The target is UPF0235 protein A2Z25_00220, from Planctomycetota. Its binding site spans several beta strands, an acidic loop and the edge of a helix, and the binder is a nanobody.

Target: MTNLSIREDDDGVVFRAKIVPGSSGSTRICGLLDGMLKVKVSAPPERGKANQCLVKFLANELGVKKNAVSILSGKTSPVKQVQVLGMSARTLLRKLDLTEQDADE

Starting nanobody: QVQLVESGGGSAQPGGSLRLSCAVSGSILDFYSYGWFRQAPGKQRELVARIYTANGLINYADSVKGRFTISRDNGWNTVYLQSNSLKPEDSAVYYCNVRKASPGSLGIIDYWGQGTQVTVSS

Backbone model:
């Protein structure tokens, strides 16, 4: 099973997102690919709208302010480097439901 | 090629102030943060303050909160550190830093200035 590749530093976490084309439905996580988070983005075709939608979606999923989420590279590419400030890798994985399930409470 | 030049260092008395400046030249596009770090003899380099270009958020080390202020000009050609209420513990070489994402990976690229010495009397 492929895990999300994450770099944790003193500012938070960085990972890559792969934008998957979608013609219908809502923005959602579609799983993992090659250490990247696959995200179907439901946004108008205008430049920058997919990026705005991705940032808003991830902020909501992670329970952080929108300004804590930034695209660091790949703004015109389907593969984007995303930073989340003030978050640990463990918290990121838990909030994205990517940790293995444990019986531990 | 990116060049960073710090200025404004020097000696101060406890409780004094210094204003550090960093001139950033060369390719300044695509930097996602500007910052100040410092290193005292025998210690690791530590973050002092960082400002993110996309959203303007600022992060300060706990040891300088309320005393130091990071700022920049409108064009991101100069970043400043206003250092008030200086303590002997603030004595260090202060380094300007800019950071960009490494293309095609999770890596980052840091650029550093030469450093400017700040010495606060005991």

Residues are numbered sequentially along each chain, not by an antibody scheme. All structures and binding effects here are computed, not measured. Each variant mutates the working design, the best nanobody so far, and is compared with it.

## Variant 1: Y32F and S105F

With Y32F in CDR1 and S105F in CDR3, the predicted interaction weakens. Phe32 still rests on the target's Leu72, and Phe105 keeps the backbone hydrogen bond to its Gln81. Elsewhere, the binder's Tyr52 stops packing against the target's Asp11. Either mutation could be responsible.

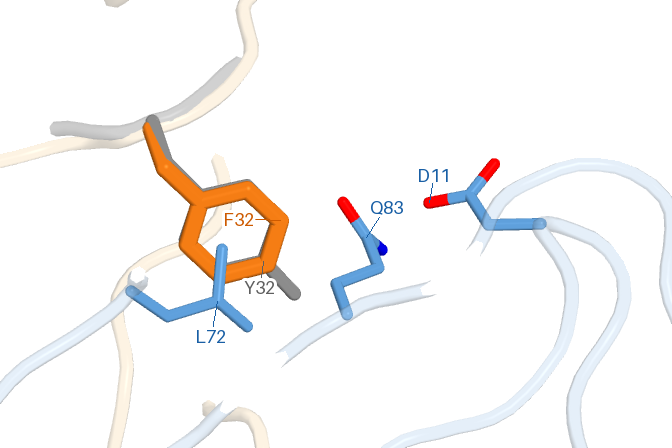
Y32F near target Asp11, Leu72 and Gln83, with the old side chain gray, the new one orange and target residues blue. Each close-up shows one of several predicted models, with close polar atoms joined by dashes; the discussion ignores those that don't recur across predictions.

## Variant 2: Y52N and L57D

Y52N and L57D, both in CDR2, look like a downgrade in silico. Tyr52 normally hydrogen-bonds to the target's Asp11 and packs against its Asp11 and Leu85, while Leu57 lies against its Asn67. The variant yields no reliable pose, so what replaces these contacts is unknown.

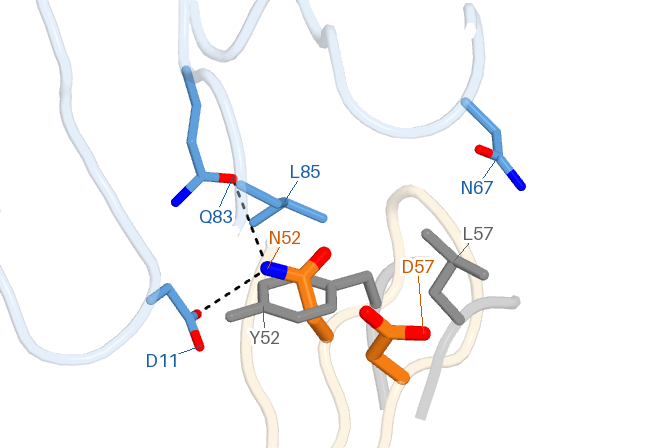
Y52N and L57D with target Asp11, Asn67, Gln83 and Leu85.

## Variant 3: S102V and L106I

Carrying S102V and L106I in CDR3, the modelled complex appears more stable. Val102, like the serine, only grazes the target's Gln81. Ile106 keeps leucine's packing against target Ser5, Ile6, Val14 and Phe15, and trades a backbone hydrogen bond to Arg7 for packing against it. The binder's Arg99 also gains salt bridges to target Asp10 and Asp11. Neither mutation can be credited alone, and both join the working design.

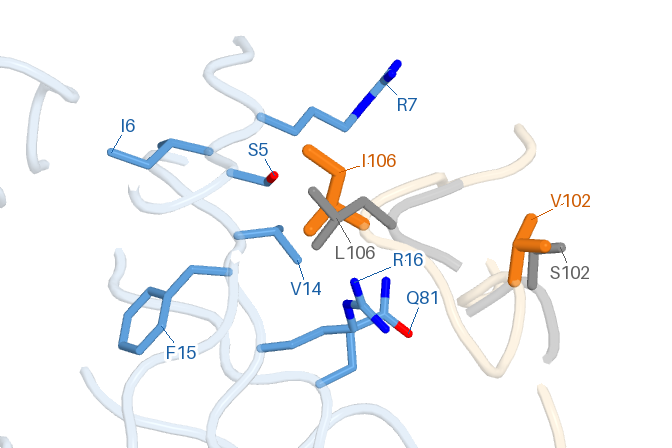
L106I and S102V with target Ser5, Ile6, Arg7, Val14, Phe15 and Gln81.

## Variant 4: Y32F

Predicted binding with Y32F alone improves, and the mutation is kept. The ring stays on the target's Leu72, a greasy partner that may suit phenylalanine better. The binder's Arg99 also nears the like-charged target Arg7, hardly an obvious benefit. The result casts suspicion on S105F in variant 1, though the background has since changed.

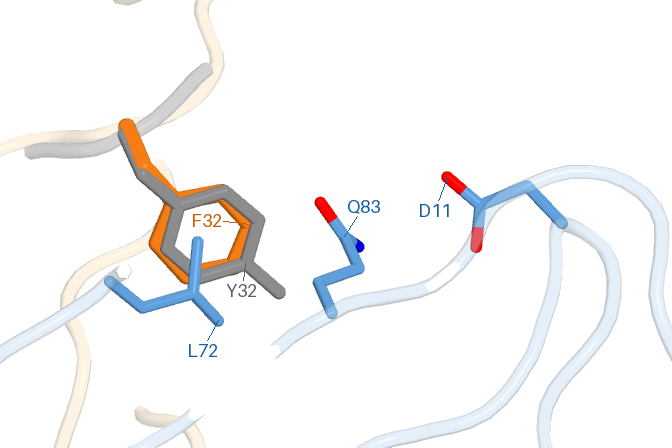
Y32F with target Asp11, Leu72 and Gln83.

## Variant 5: I106A

In the I106A variant, the computed bond with the target is far weaker. Alanine loses isoleucine's packing against the target stretch from Ser5 to Arg7, along with Val14 and Phe15, and makes only a backbone hydrogen bond to Gln81. A methyl group is probably too small to cover this patch.

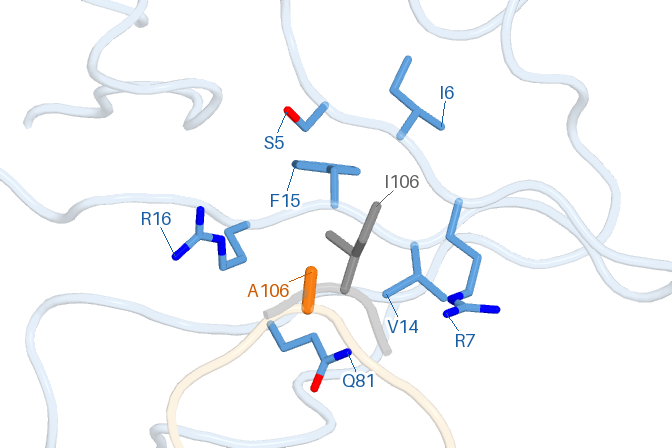
I106A with target Ser5, Ile6, Arg7, Val14, Phe15 and Gln81.

## Variant 6: I106P

With I106P, the predicted interaction weakens sharply. The same packing disappears. Binder Pro106 and Gly104 now make backbone hydrogen bonds to the target's Gln81, Gly107 loses its own, and Asp110 pairs with the target's Arg7. These polar contacts apparently cannot replace a large hydrophobic side chain.

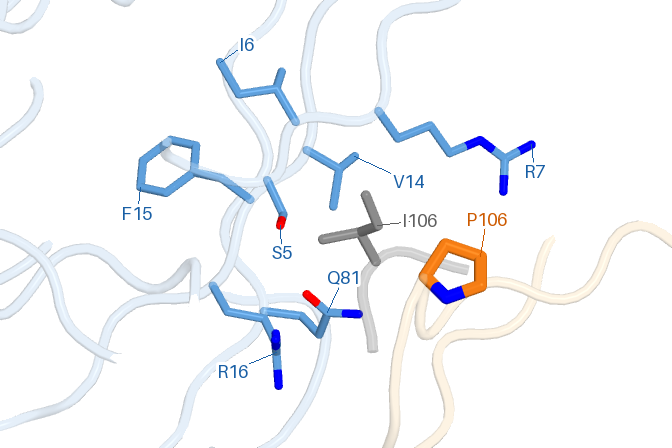
I106P with target Ser5, Ile6, Arg7, Val14, Phe15 and Gln81.

## Variant 7: A54N and S105T

In silico, A54N in CDR2 with S105T in CDR3 looks like an upgrade. Where alanine only brushed the target's Ser70, the Asn54 amide can reach it to form a hydrogen bond. Thr105 retains the backbone bond to target Gln81, and the binder's Pro103 settles against target Ser73. Both mutations are carried forward, their separate contributions unknown.

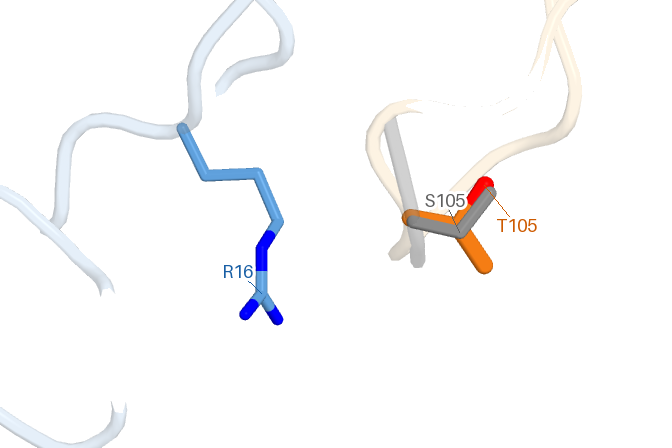
S105T with target Arg16.

## Variant 8: Y52H and L57V

Carrying Y52H and L57V, the modelled complex appears about as stable as the working design. His52 keeps the hydrogen bond to target Asp11 and the contact with Leu85, but no longer packs on Asp11. Val57 touches target Leu85 as well as Asn67. The binder's Asn55 packs on Asn67 and takes over the Ser70 bond from Asn54. With no net gain, neither mutation is kept.

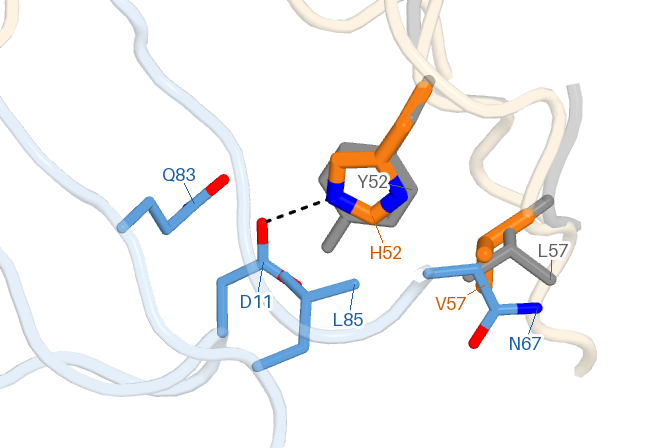
Y52H and L57V with target Asp11, Asn67, Gln83 and Leu85.

## Variant 9: Y52H

With Y52H alone, predicted binding holds. Histidine reproduces tyrosine's hydrogen bond to target Asp11 and its packing on Asp11 and Leu85, plausibly because both are flat rings that can donate a hydrogen bond. The working design keeps tyrosine.

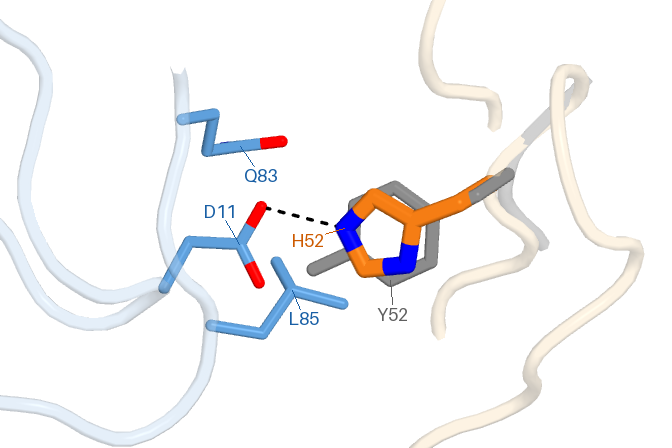
Y52H with target Asp11, Gln83 and Leu85.

## Variant 10: L57I and P103R

With L57I and P103R, the bond with the target is predicted to be much weaker. Ile57 still lies against target Asn67, but Arg103 largely gives up proline's contact with Ser73. The bond to target Ser70 again passes from Asn54 to Asn55. Losing proline's rigidity may unsettle CDR3, though that mutation is not tested alone.

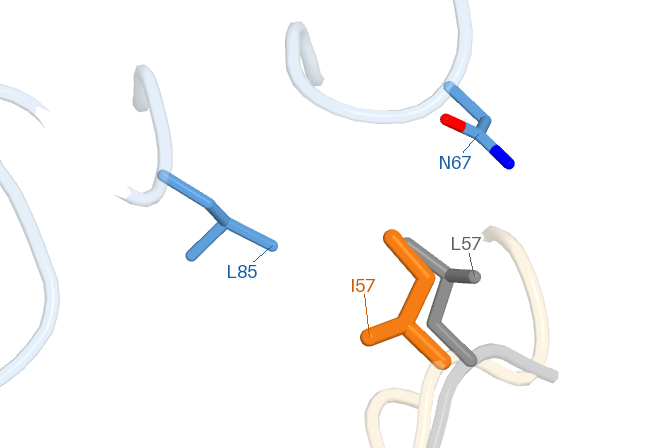
L57I with target Asn67 and Leu85.

## Variant 11: R50H and Y52R

R50H and Y52R in CDR2 greatly weaken the modelled interaction. Shorter and mostly neutral, His50 loses arginine's salt bridges to target Asp10 and Asp11. Arg52 stays on target Leu85 but hydrogen-bonds to Gln83 instead of Asp11. The binder's Arg99 also loses a salt bridge to target Asp9. Positive charge seemingly has to be in the right place to engage this acidic loop.

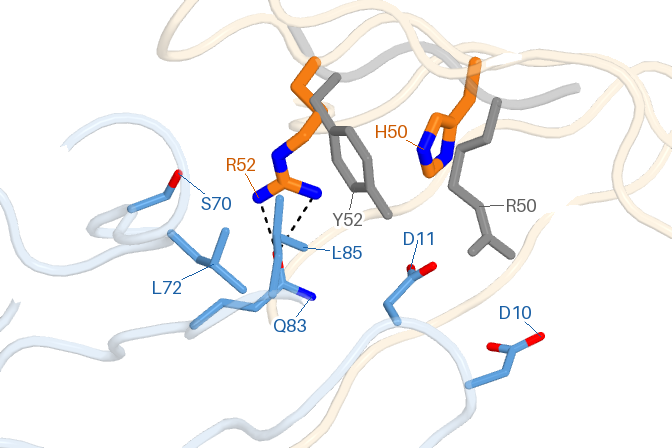
Y52R and R50H with target Asp10, Asp11, Gln83 and Leu85.

## Variant 12: L29S and Y52H

L29S with Y52H looks like a wash in silico, and neither is adopted. Position 29, in CDR1, has no lasting target contact as leucine or serine, and His52 again preserves tyrosine's contacts with target Asp11 and Leu85.

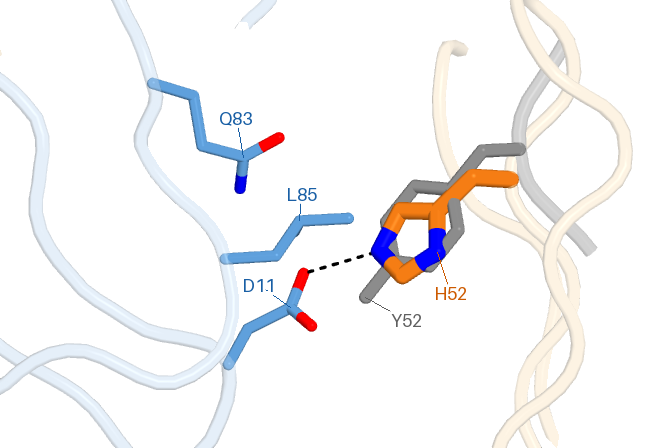
Y52H with target Asp11, Gln83 and Leu85.

## Variant 13: Y52N and N54P

Carrying Y52N and N54P, the computed complex appears far less stable. Asn52 keeps touching target Leu85 but abandons Asp11 for a hydrogen bond to Gln83. Pro54 packs on target Ser70 and cannot donate a hydrogen bond as asparagine did. Added packing between binder Asn55 and target Asn67 apparently fails to compensate.

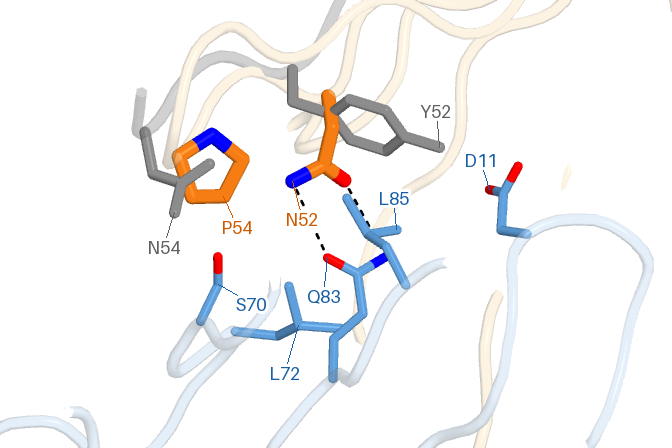
Y52N and N54P with target Asp11, Ser70, Gln83 and Leu85.

## Variant 14: Y52F and G104T

Predicted binding with Y52F and G104T worsens. Phe52 still packs on target Asp11 and Leu85 but lacks the hydroxyl that bonded to Asp11. Thr104 keeps glycine's backbone hydrogen bond to target Arg16. The missing hydroxyl is the visible suspect, but threonine could also strain the loop.

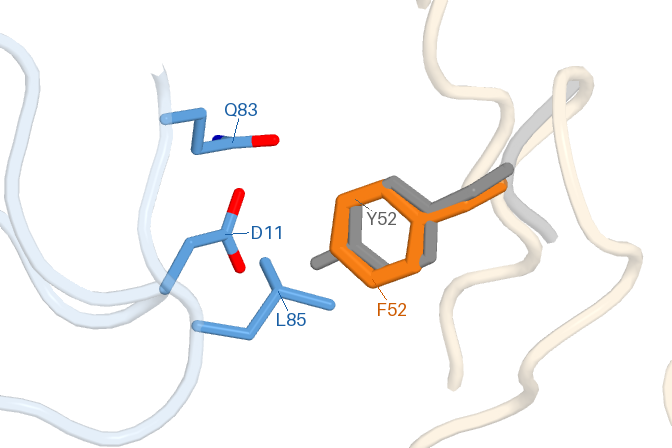
Y52F with target Asp11, Gln83 and Leu85.

## Variant 15: R99H and I108W

With R99H and I108W in CDR3, the bond with the target is predicted to be weaker. His99 loses arginine's salt bridges to target Asp9, Asp10 and Asp11, and the binder's Arg50 lets go of Asp10. Trp108 packs on target Arg7 as isoleucine did. The lost charge pairs probably outweigh any relief from separating Arg99 and Arg7.

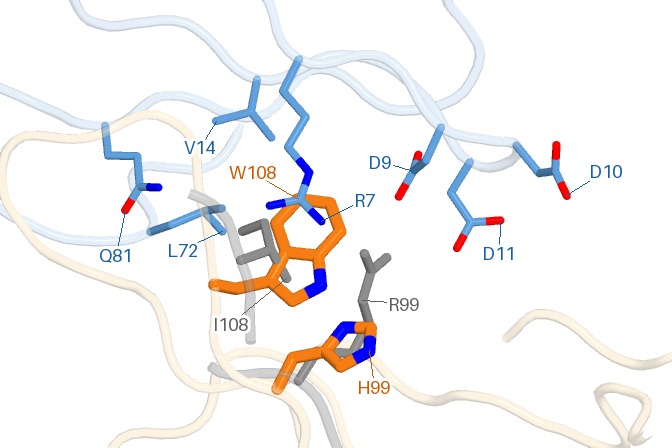
I108W and R99H with target Arg7, Asp9, Asp10 and Asp11.

## Variant 16: A101I and P103F

With A101I and P103F, the predicted interaction weakens drastically. Ala101 and Pro103 sit against target Leu72 and Ser73, respectively. Bulkier replacements may not fit, but without a trustworthy pose that remains a guess.

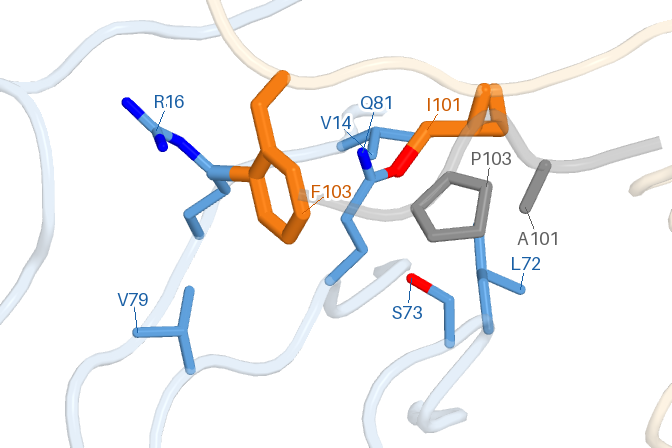
A101I and P103F with target Leu72, Ser73, Val79 and Gln81.

## What this target wants

The best design is variant 7, carrying Y32F, A54N, S102V, S105T and L106I. It is predicted to bind far better than the starting nanobody, with a confidently modelled interface.

Final nanobody: QVQLVESGGGSAQPGGSLRLSCAVSGSILDFFSYGWFRQAPGKQRELVARIYTNNGLINYADSVKGRFTISRDNGWNTVYLQSNSLKPEDSAVYYCNVRKAVPGTIGIIDYWGQGTQVTVSS

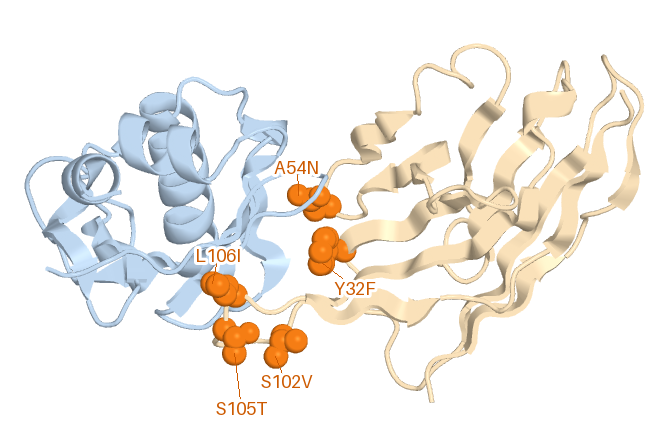
The final complex, with the target pale blue, the binder pale orange and side chains that differ from the start as orange spheres.

The predictions most clearly favor a large aliphatic side chain at binder position 106, covering the target patch around Ile6, Val14 and Phe15. Isoleucine serves well, while alanine and proline are costly. They also favor phenylalanine at 32 against target Leu72, and a hydrogen-bonding ring, tyrosine or histidine, at 52 between target Asp11 and Leu85.

Paired mutations give less certain support to arginines at 50 and 99, facing the target's acidic loop from Asp9 to Asp11. The same goes for asparagine at 54 beside target Ser70, and for a compact CDR3 with Ala101, Pro103, Gly104 and Thr105. On this evidence, avoid shrinking 106, removing either arginine, breaking the bond from 52 to Asp11, or putting bulky side chains at 101, 103 or 105.